# Reshaping a minibinder for CoaBC

The target was the coenzyme A biosynthesis bifunctional protein CoaBC.

Target sequence: MARILVGTTGSVAAVRIPALCATLVAQGHEVRLVATEPSLYFFDPAELPTSTSLYRDADEWPRDRYARGDEVLHIELRRWADLLIVAPLDANSLAKFALGLSDNLLTCLFRAWDFEKPAILAPAMNTLMWRKPATARHLAQLWSDQTGRAAPSDWSLESAEGHFARQAPAIVLIPPQSKRLACGDVGIGAMAEVTCLAEAVRAWSERAISAS

Starting binder: GEEELRQALKGDNLAEMAIVSEAMEKLEEKYKGDPEALAQDPRYQVAKRIYEDNLAEFEALAS

Folding the sequences together gives this model.
């Protein structure tokens, strides 16, 4: 049983997020959802499990004022969570993560994230966007931030998952073109299936318990 | 090559259209009998625009 913080961004794959939250709750996890404003065009908050709290940018700054001593929401969420999963991670939010922007609740959360705890990143974007050189650079930057090293000379979209797994395992990359037979096929450019994402959370939770 | 990329992009278009069609059907059921309320829901407006943009891209790639 883990406290799972789900972050979601503006991709059509966000239609699947109520199902992901429901699956994680059914597996016995506590779930909180951080949604970027664009992601809220893709699902109705009423579809979420009643036990899943939704947080949006207005919750970080609920009024036009900030008083000394007010709690900082993204720090509270970081402290609460055992694991962060960002699904879908759109191209714009990936760029913000790579560049260290903190212009919304989710980017503040990621920039402040304590990487003693894992972050699972599930990109979703069309094939043309995925294959842009910028995408590989943004992933390489996240890897370099974790390791303190320049990205390997063989860095590519195809090698990135393996490089994270070997040398920066606090970030788990789940690429958008997974053809996993055991979890069902995902179309080219689509986010991994909900069952595959939920199994990644479960598998990581079991490894963390075994390693302790 | 170029033909494999064209087919992958067409597949992307169809996949997105299927997802937003499902979302639009849910909203149509939610607002059953009230087409004005349906048309005013921003989620429906966005889903419909995405559907139309993907259809136009698909048709351009198929030509």
């Amino acid at each position: 049983m883990a406290r799972i913080l789900v972050g979601t961004t503006g991709s059509v794959a966000a239609v699947r997020i109520p199902a992901l939250c429901a699956t994680l709750v059914a597996q016995g996890h506590e779930v909180r959802l951080v949604a970027t404003e664009p992601s809220l065009y893709f699902f109705d908050p009423a579809e979420l499990p009643t036990s899943t709290s939704l947080y949006r940018d207005a919750d970080e700054w609920p009024r036009d004022r900030y008083a000394r001593g007010d709690e900082v929401l993204h720090i509270e969420l970081r402290r609460w969570a055992d694991l962060l999963i960002v699904a879908p991670l759109d191209a714009n939010s990936l760029a913000k993560f790579a560049l260290g922007l903190s212009d919304n609740l989710l980017t503040c959360l990621f920039r402040a994230w304590d990487f003693e705890k894992p972050a699972i990143l599930a990109p979703a974007m069309n094939t043309l966007m995925w294959r842009k050189p910028a995408t590989a650079r943004h992933l390489a930057q996240l890897w370099s931030d974790q390791t303190g090293r320049a990205a390997p000379s063989d860095w590519s979209l195809e090698s990135a998952e393996g490089h994270f797994a070997r040398q920066a395992p606090a970030i788990v990359l789940i690429p958008p073109q997974s053809k996993r037979l055991a979890c069902g096929d995902v179309g080219i450019g689509a986010m991994a299936e909900v069952t595959c994402l939920a199994e990644a959370v479960r598998a990581w939770s079991e490894r963390a318990i075994s390693a302790s | 090559g170029e033909e494999e990329l064209r087919q992958a992009l067409k597949g992307d278009n169809l996949a997105e259209m299927a997802i937003v069609s499902e979302a639009m059907e849910k909203l149509e059921e939610k607002y059953k009998g009230d087409p004005e309320a349906l048309a005013q829901d921003p989620r429906y407006q966005v889903a419909k625009r995405i559907y139309e943009d993907n259809l136009a891209e698909f048709e351009a790639l198929a030509s």

All structures and effects of sequence changes described here were computed, not measured.

## Step 1: Asp12Glu

The binder's Asp12, in helix 1, was lengthened to glutamate. The aspartate had rested against target Asn126 and Thr127, hydrogen bonding to both the backbone and side chain of Thr127. The variant's predicted affinity for the target decreased.

It could not be placed reliably on the target. Since the charge was unchanged, the extra methylene probably pushed the carboxylate out of hydrogen bonding position. The starting design remained the reference, the best design so far.

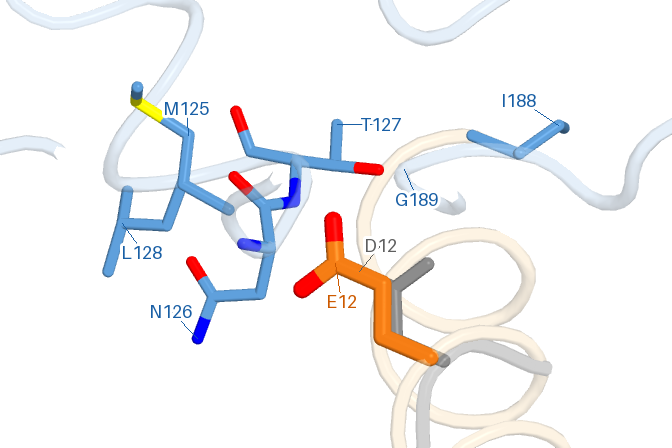
Asp12Glu overlaid on the earlier pose near target Asn126 and Thr127, with the old side chain gray, the new one orange and target residues blue. The close-ups each come from a single predicted structure, whose polar contacts are dashed; the text follows the consensus of the predictions, so the two can differ.

## Step 2: Asp12Lys

The same aspartate, hydrogen bonded to target Thr127, was changed to lysine. With Asp12Lys in the binder, predicted affinity fell.

Again, no dependable binding arrangement emerged. Lysine is long and its charged amine cannot accept hydrogen bonds, so both results suggested a need for a short acceptor. Asp12 stayed.

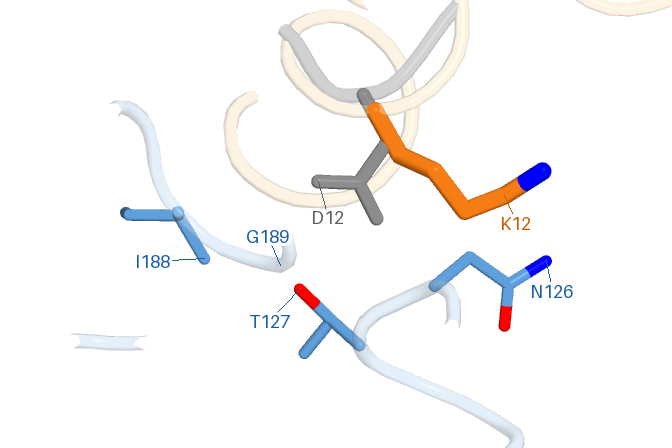
Asp12Lys overlaid on the earlier pose, beside target Asn126, Thr127 and Ile188.

## Step 3: Glu22Gln

Further along helix 1, binder Glu22 formed a salt bridge with target Arg16. Glu22Gln was evaluated, and this binder was predicted to bind more weakly than the reference.

Its position on the target was uncertain. Glutamine has nearly the shape of glutamate but no charge, which pointed to the salt bridge as the useful feature. The substitution was dropped.

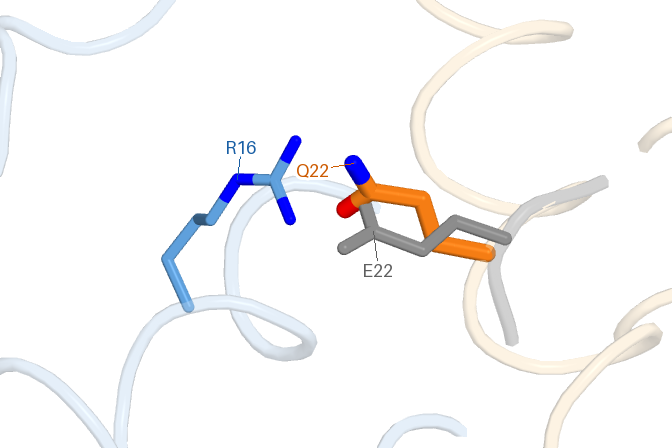
Glu22Gln overlaid on the earlier pose, next to target Arg16.

## Step 4: Ala23Leu

Binder Ala23, in helix 1, only grazed target Val15. When leucine was introduced there, the verdict for predicted binding was a large improvement.

Leu23 settled against target Val15 and Phe42. The larger side chain probably buried a hydrophobic patch that alanine's methyl group could hardly reach. This variant became the reference.

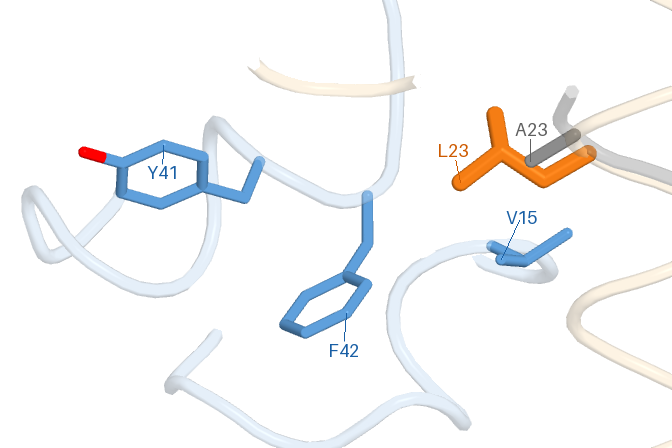
Ala23Leu with target Val15, Tyr41 and Phe42.

## Step 5: Glu16Val

Binder Glu16, which lay against target Val12 from helix 1, was replaced with valine. The variant's modelled affinity decreased sharply.

No reliable complex was available to explain the loss. Pairing two valines might look attractive, but valine branches close to the backbone, favors helices less than glutamate and has no polar tip. Any of these could have mattered, and the reference was kept.

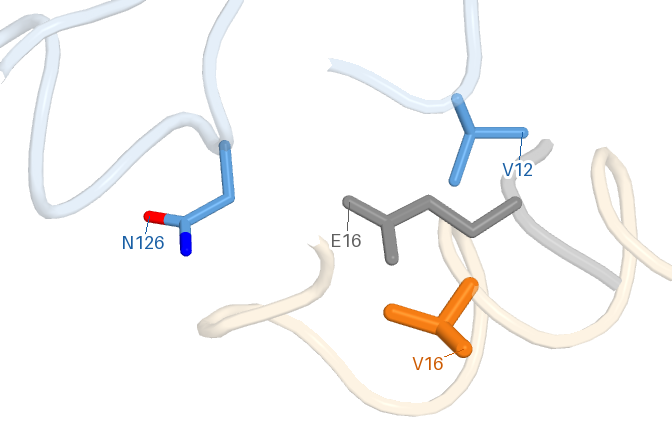
Glu16Val with target Val12 and Asn126.

## Step 6: Ala15Phe and Pro42Tyr

Binder Ala15, in helix 1, had no consistent contact with the target, while binder Pro42, in helix 3, leaned on target Tyr41. With Ala15Phe and Pro42Tyr put in together, predicted affinity fell steeply.

The binder no longer had a well-defined placement. Either aromatic ring might have crowded the interface, or losing proline might have altered helix 3, but the effects could not be separated. Neither substitution was retained.

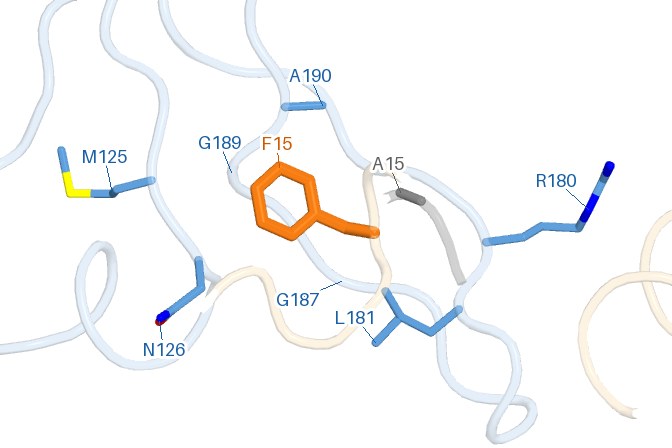
Ala15Phe among target residues including Met125, Asn126, Arg180 and Leu181.

## Step 7: Glu16Asn and Phe58Tyr

Binder Glu16 sat against target Val12, and binder Phe58, in helix 3, made no lasting target contact. Glu16Asn and Phe58Tyr were evaluated together, and this binder was predicted to bind more strongly than the reference.

Asn16 only brushed target Val12, and Tyr58 just reached target Cys183 and Asp185. These light contacts did not explain the gain, and neither substitution could be credited alone. Both were carried into the new reference.

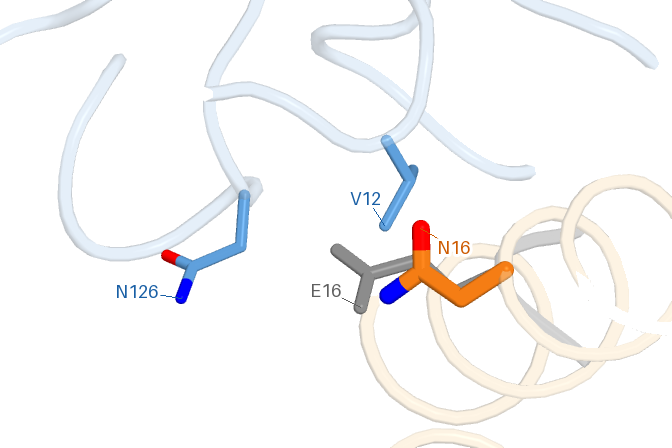
Glu16Asn with target Val12 and Asn126.

## Step 8: Ala8Asn and Lys10Tyr

In the binder's helix 1, Ala8 contacted target Thr127 and Lys10 lay against target Asp185. When Ala8Asn and Lys10Tyr were introduced, the computed verdict for binding was severe impairment.

Asn8 touched target Thr127 and Ile188, but Tyr10 found no steady partner, and binder Leu5 lost its contact with target Leu128. Removing a positive charge beside an aspartate may have hurt, as may placing asparagine within a helix. The pair was discarded.

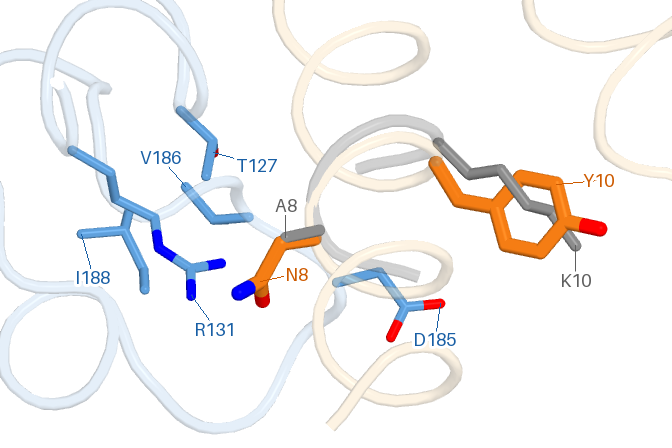
Ala8Asn and Lys10Tyr with target Thr127, Arg131, Asp185, Val186 and Ile188.

## Step 9: Val46Glu

Binder Val46, in helix 3, was nestled against target Tyr41 and Phe42 before it was changed to glutamate. The variant's predicted affinity decreased greatly.

Glu46 kept contact with target Tyr41 but not Phe42, and binder Leu5 again separated from target Leu128. A carboxylate is costly to remove from water, which likely made it a poor match for this aromatic surface. Val46 stayed.

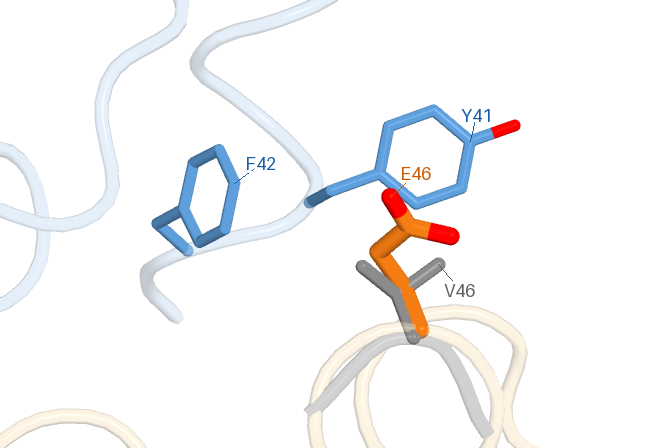
Val46Glu with target Tyr41 and Phe42.

## Step 10: Gln7Arg

Binder Gln7, in helix 1, skimmed the target's loop residues Asp185 and Val186. With arginine in its place, predicted affinity held about level.

Arg7 formed a backbone-to-backbone hydrogen bond with target Val186, a bond that needs no particular side chain. No salt bridge to target Asp185 appeared, so the added charge seemed to go unused. The reference was unchanged.

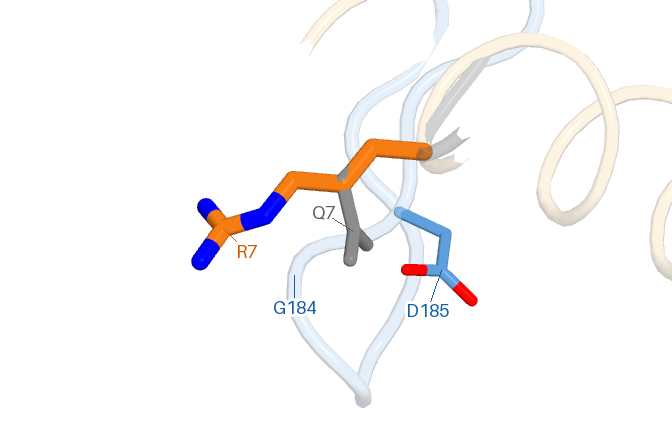
Gln7Arg with target Gly184 and Asp185.

## Step 11: Val46Phe

This step returned to binder Val46, the neighbor of target Tyr41 and Phe42. Val46Phe was evaluated, and the modelled binding was weaker than that of the reference.

Phe46 still met both target rings, so the contacts alone did not account for the decline. Together with the glutamate result, it suggested that this site suited a side chain that was compact as well as nonpolar. Valine was kept.

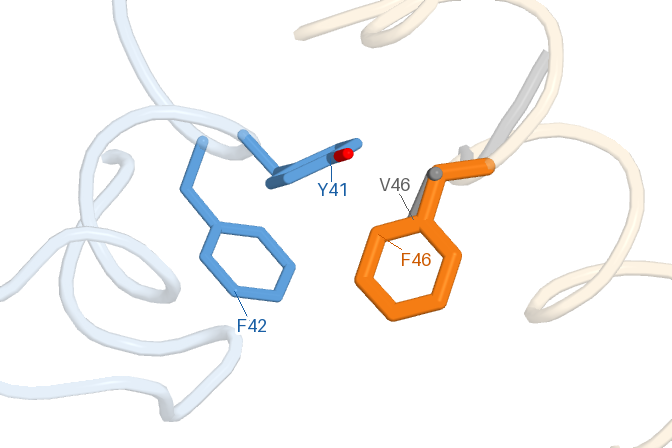
Val46Phe with target Tyr41 and Phe42.

## Step 12: Ala8Thr and Leu23Ala

Binder Ala8 touched target Thr127, while binder Leu23 covered target Val15 and Phe42. Once Ala8Thr and Leu23Ala were introduced, the verdict was a large impairment in predicted binding.

Thr8 contacted target Thr127 and Ile188, Ala23 scarcely reached target Val15, and binder Asp12 lost its close packing with Thr127. Undoing the gain from step 4 probably explained much of the drop, although threonine may have contributed. Neither change went forward.

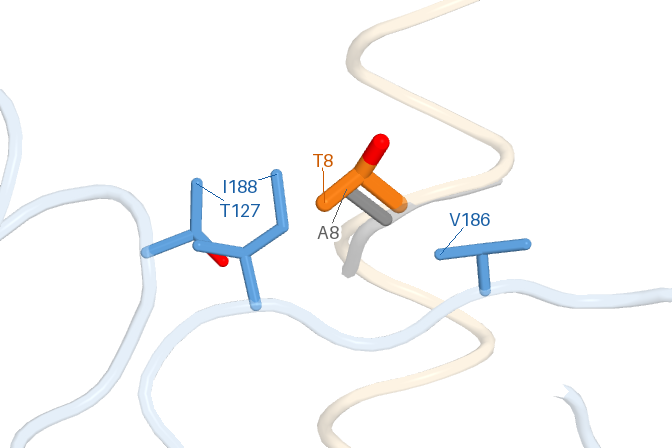
Ala8Thr with target Thr127, Val186 and Ile188.

## Step 13: Arg43His

Binder Arg43, in helix 3, was exchanged for histidine. The arginine had lain against target Tyr41 and Asp44, forming a salt bridge with the latter. The variant's computed affinity decreased substantially.

His43 hydrogen bonded to the backbone of target Leu40 and Phe43 and touched target Tyr41, Phe43 and Asp44. However, the salt bridge vanished, as did the contact between binder Pro42 and target Tyr41. The new bonds from a shorter, mostly neutral side chain apparently could not repay those losses, and Arg43 was retained.

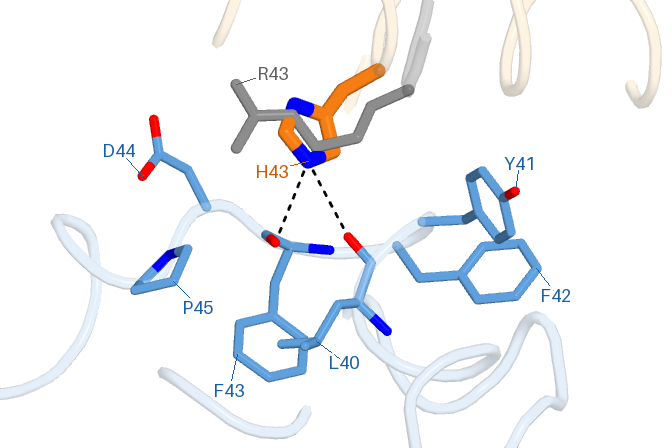
Arg43His with the target stretch from Leu40 to Pro45.

## Step 14: Ile19Leu

Binder Ile19, in helix 1, pressed against target Val12 and Val15. When leucine took its place, predicted affinity rose.

Leu19 kept both contacts and also reached target Arg16. Along the same helix, binder Asn16, Glu22 and Lys26 gained packing against target Val12, Val15 and Glu47, respectively. Moving the side chain's branch one carbon outward may have let the whole helix sit more snugly. This variant became the reference.

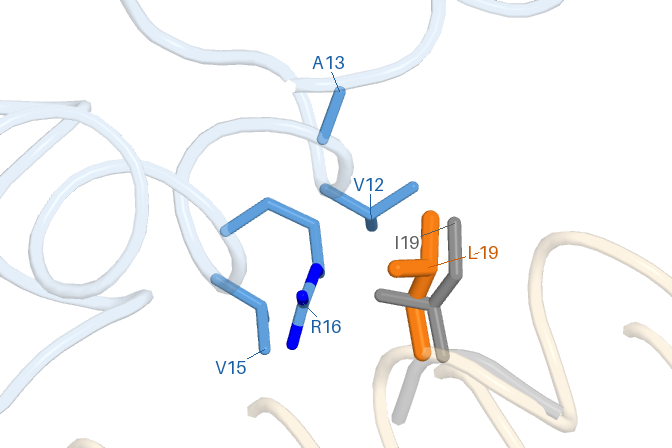
Ile19Leu with target Val12, Ala13, Val15 and Arg16.

## Step 15: Leu5Phe and Arg43Tyr

Binder Leu5, in helix 1, made glancing contact with target Thr127 and Arg131, while binder Arg43 lay along target Tyr41 and paired with Asp44. Leu5Phe and Arg43Tyr were evaluated together, and this binder was predicted to bind far more weakly than the reference.

Its docking was too uncertain to assign contacts. Tyrosine, like histidine before it, probably failed to replace arginine's salt bridge, though a penalty from Phe5 could not be excluded. Both substitutions were set aside.

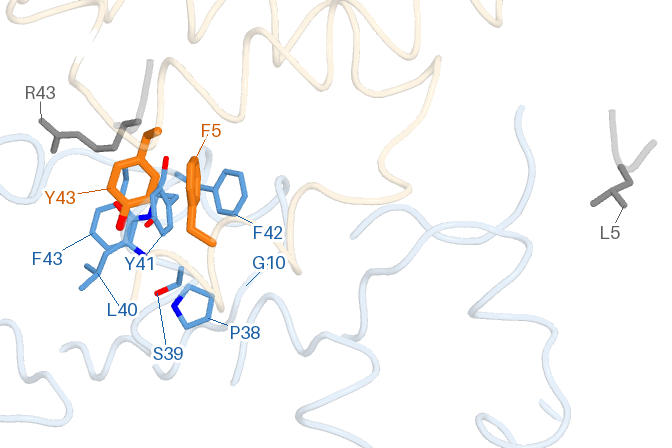
The Arg43Tyr and Leu5Phe variant overlaid on the earlier pose, with target residues including Leu40, Tyr41 and Phe42.

## Step 16: Gln7Ala

In the current reference, binder Gln7 made only faint contact with target Asp185. When it was trimmed to alanine, the verdict for predicted binding was essentially no change.

Ala7 made the same backbone hydrogen bond to target Val186 that arginine had. With long and short residues faring alike, this side chain seemed to contribute little. The reference kept Gln7.

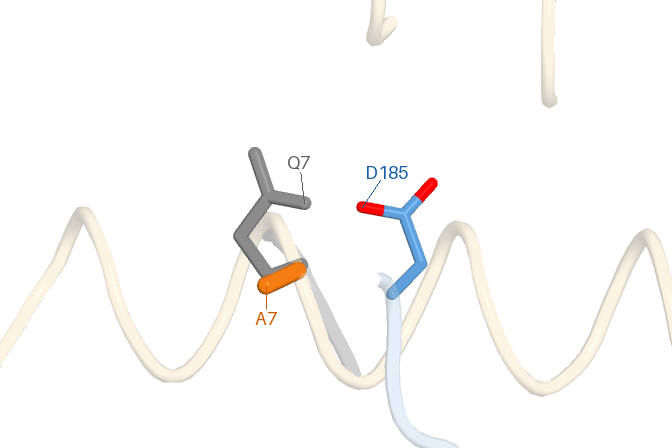
Gln7Ala with target Asp185.

## Step 17: Glu4Lys

Binder Glu4, near the beginning of helix 1 and just within reach of target Arg131, was switched to lysine. The variant's predicted affinity was roughly maintained.

Lys4 had no persistent target contact. Tolerance of a full charge reversal suggested that the glutamate had gained little from the nearby arginine. The substitution was not adopted.

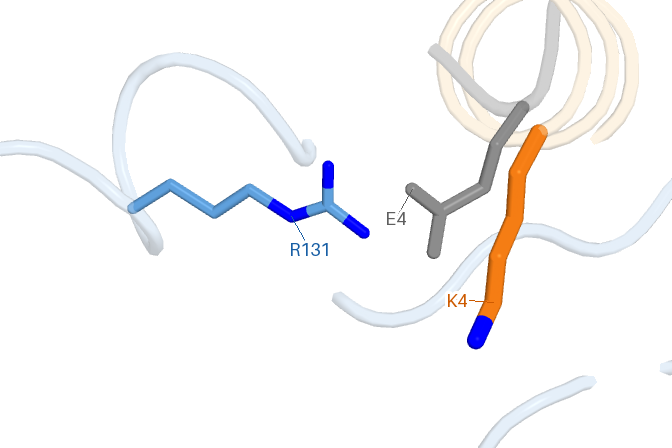
Glu4Lys with target Arg131.

## Step 18: Glu22Phe

Binder Glu22 now rested on target Val15 as well as forming its salt bridge with target Arg16. With phenylalanine put there, predicted affinity fell.

Phe22 preserved the contact with Val15 but lost the salt bridge. As with glutamine, the missing negative charge was the likely cause, and Glu22 stayed.

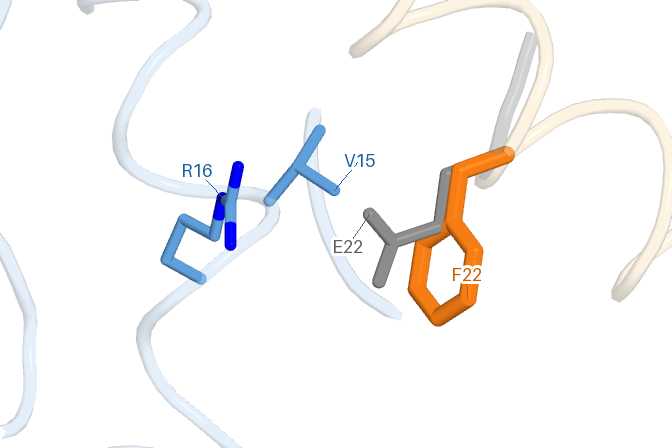
Glu22Phe with target Val15 and Arg16.

## The final design

The best design was the reference from step 14, carrying Glu16Asn, Ile19Leu, Ala23Leu and Phe58Tyr. It was predicted to bind far better than the start, and its interface was modelled with confidence.

Final binder: GEEELRQALKGDNLANMALVSELMEKLEEKYKGDPEALAQDPRYQVAKRIYEDNLAEYEALAS

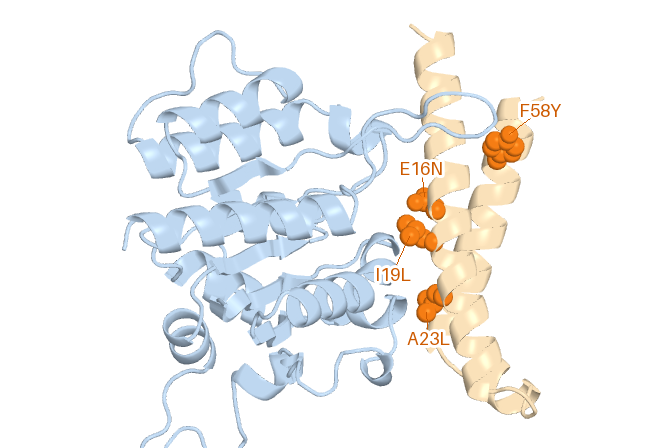
The whole final complex, with the target pale blue, the binder pale orange and the side chains that differ from the start as orange spheres.

## What this target wants from a binder

The predictions favored well-fitted aliphatic side chains over the patch formed by target Val12, Val15, Tyr41 and Phe42. The binder covered it with Leu19, Val20 and Leu23 from helix 1 and Pro42, Val46 and Ile50 from helix 3. Size and shape mattered: leucine ranked far above alanine at position 23 and above isoleucine at 19, while valine at 46 beat both bulky phenylalanine and charged glutamate.

Around that patch, the predictions favored complementary charges, particularly binder Glu22 opposite target Arg16 and binder Arg43 opposite target Asp44. Binder Lys26 and Lys30 added salt bridges to target Glu47 and Asp44, though neither lysine was varied. At target Thr127, the preferred partner was the binder's short, hydrogen bonding Asp12. Nearby, binder Ala8, Leu9 and Leu14 met target Thr127, Leu128 and Leu181, respectively.

Binder positions 4 and 7 tolerated the changes tried. Position 16 accommodated polar glutamate or asparagine, the latter tested only alongside Tyr58. The predictions argued against valine at 16, a longer side chain at 12, charge or bulk at 46, and giving up the salt bridges at 22 and 43.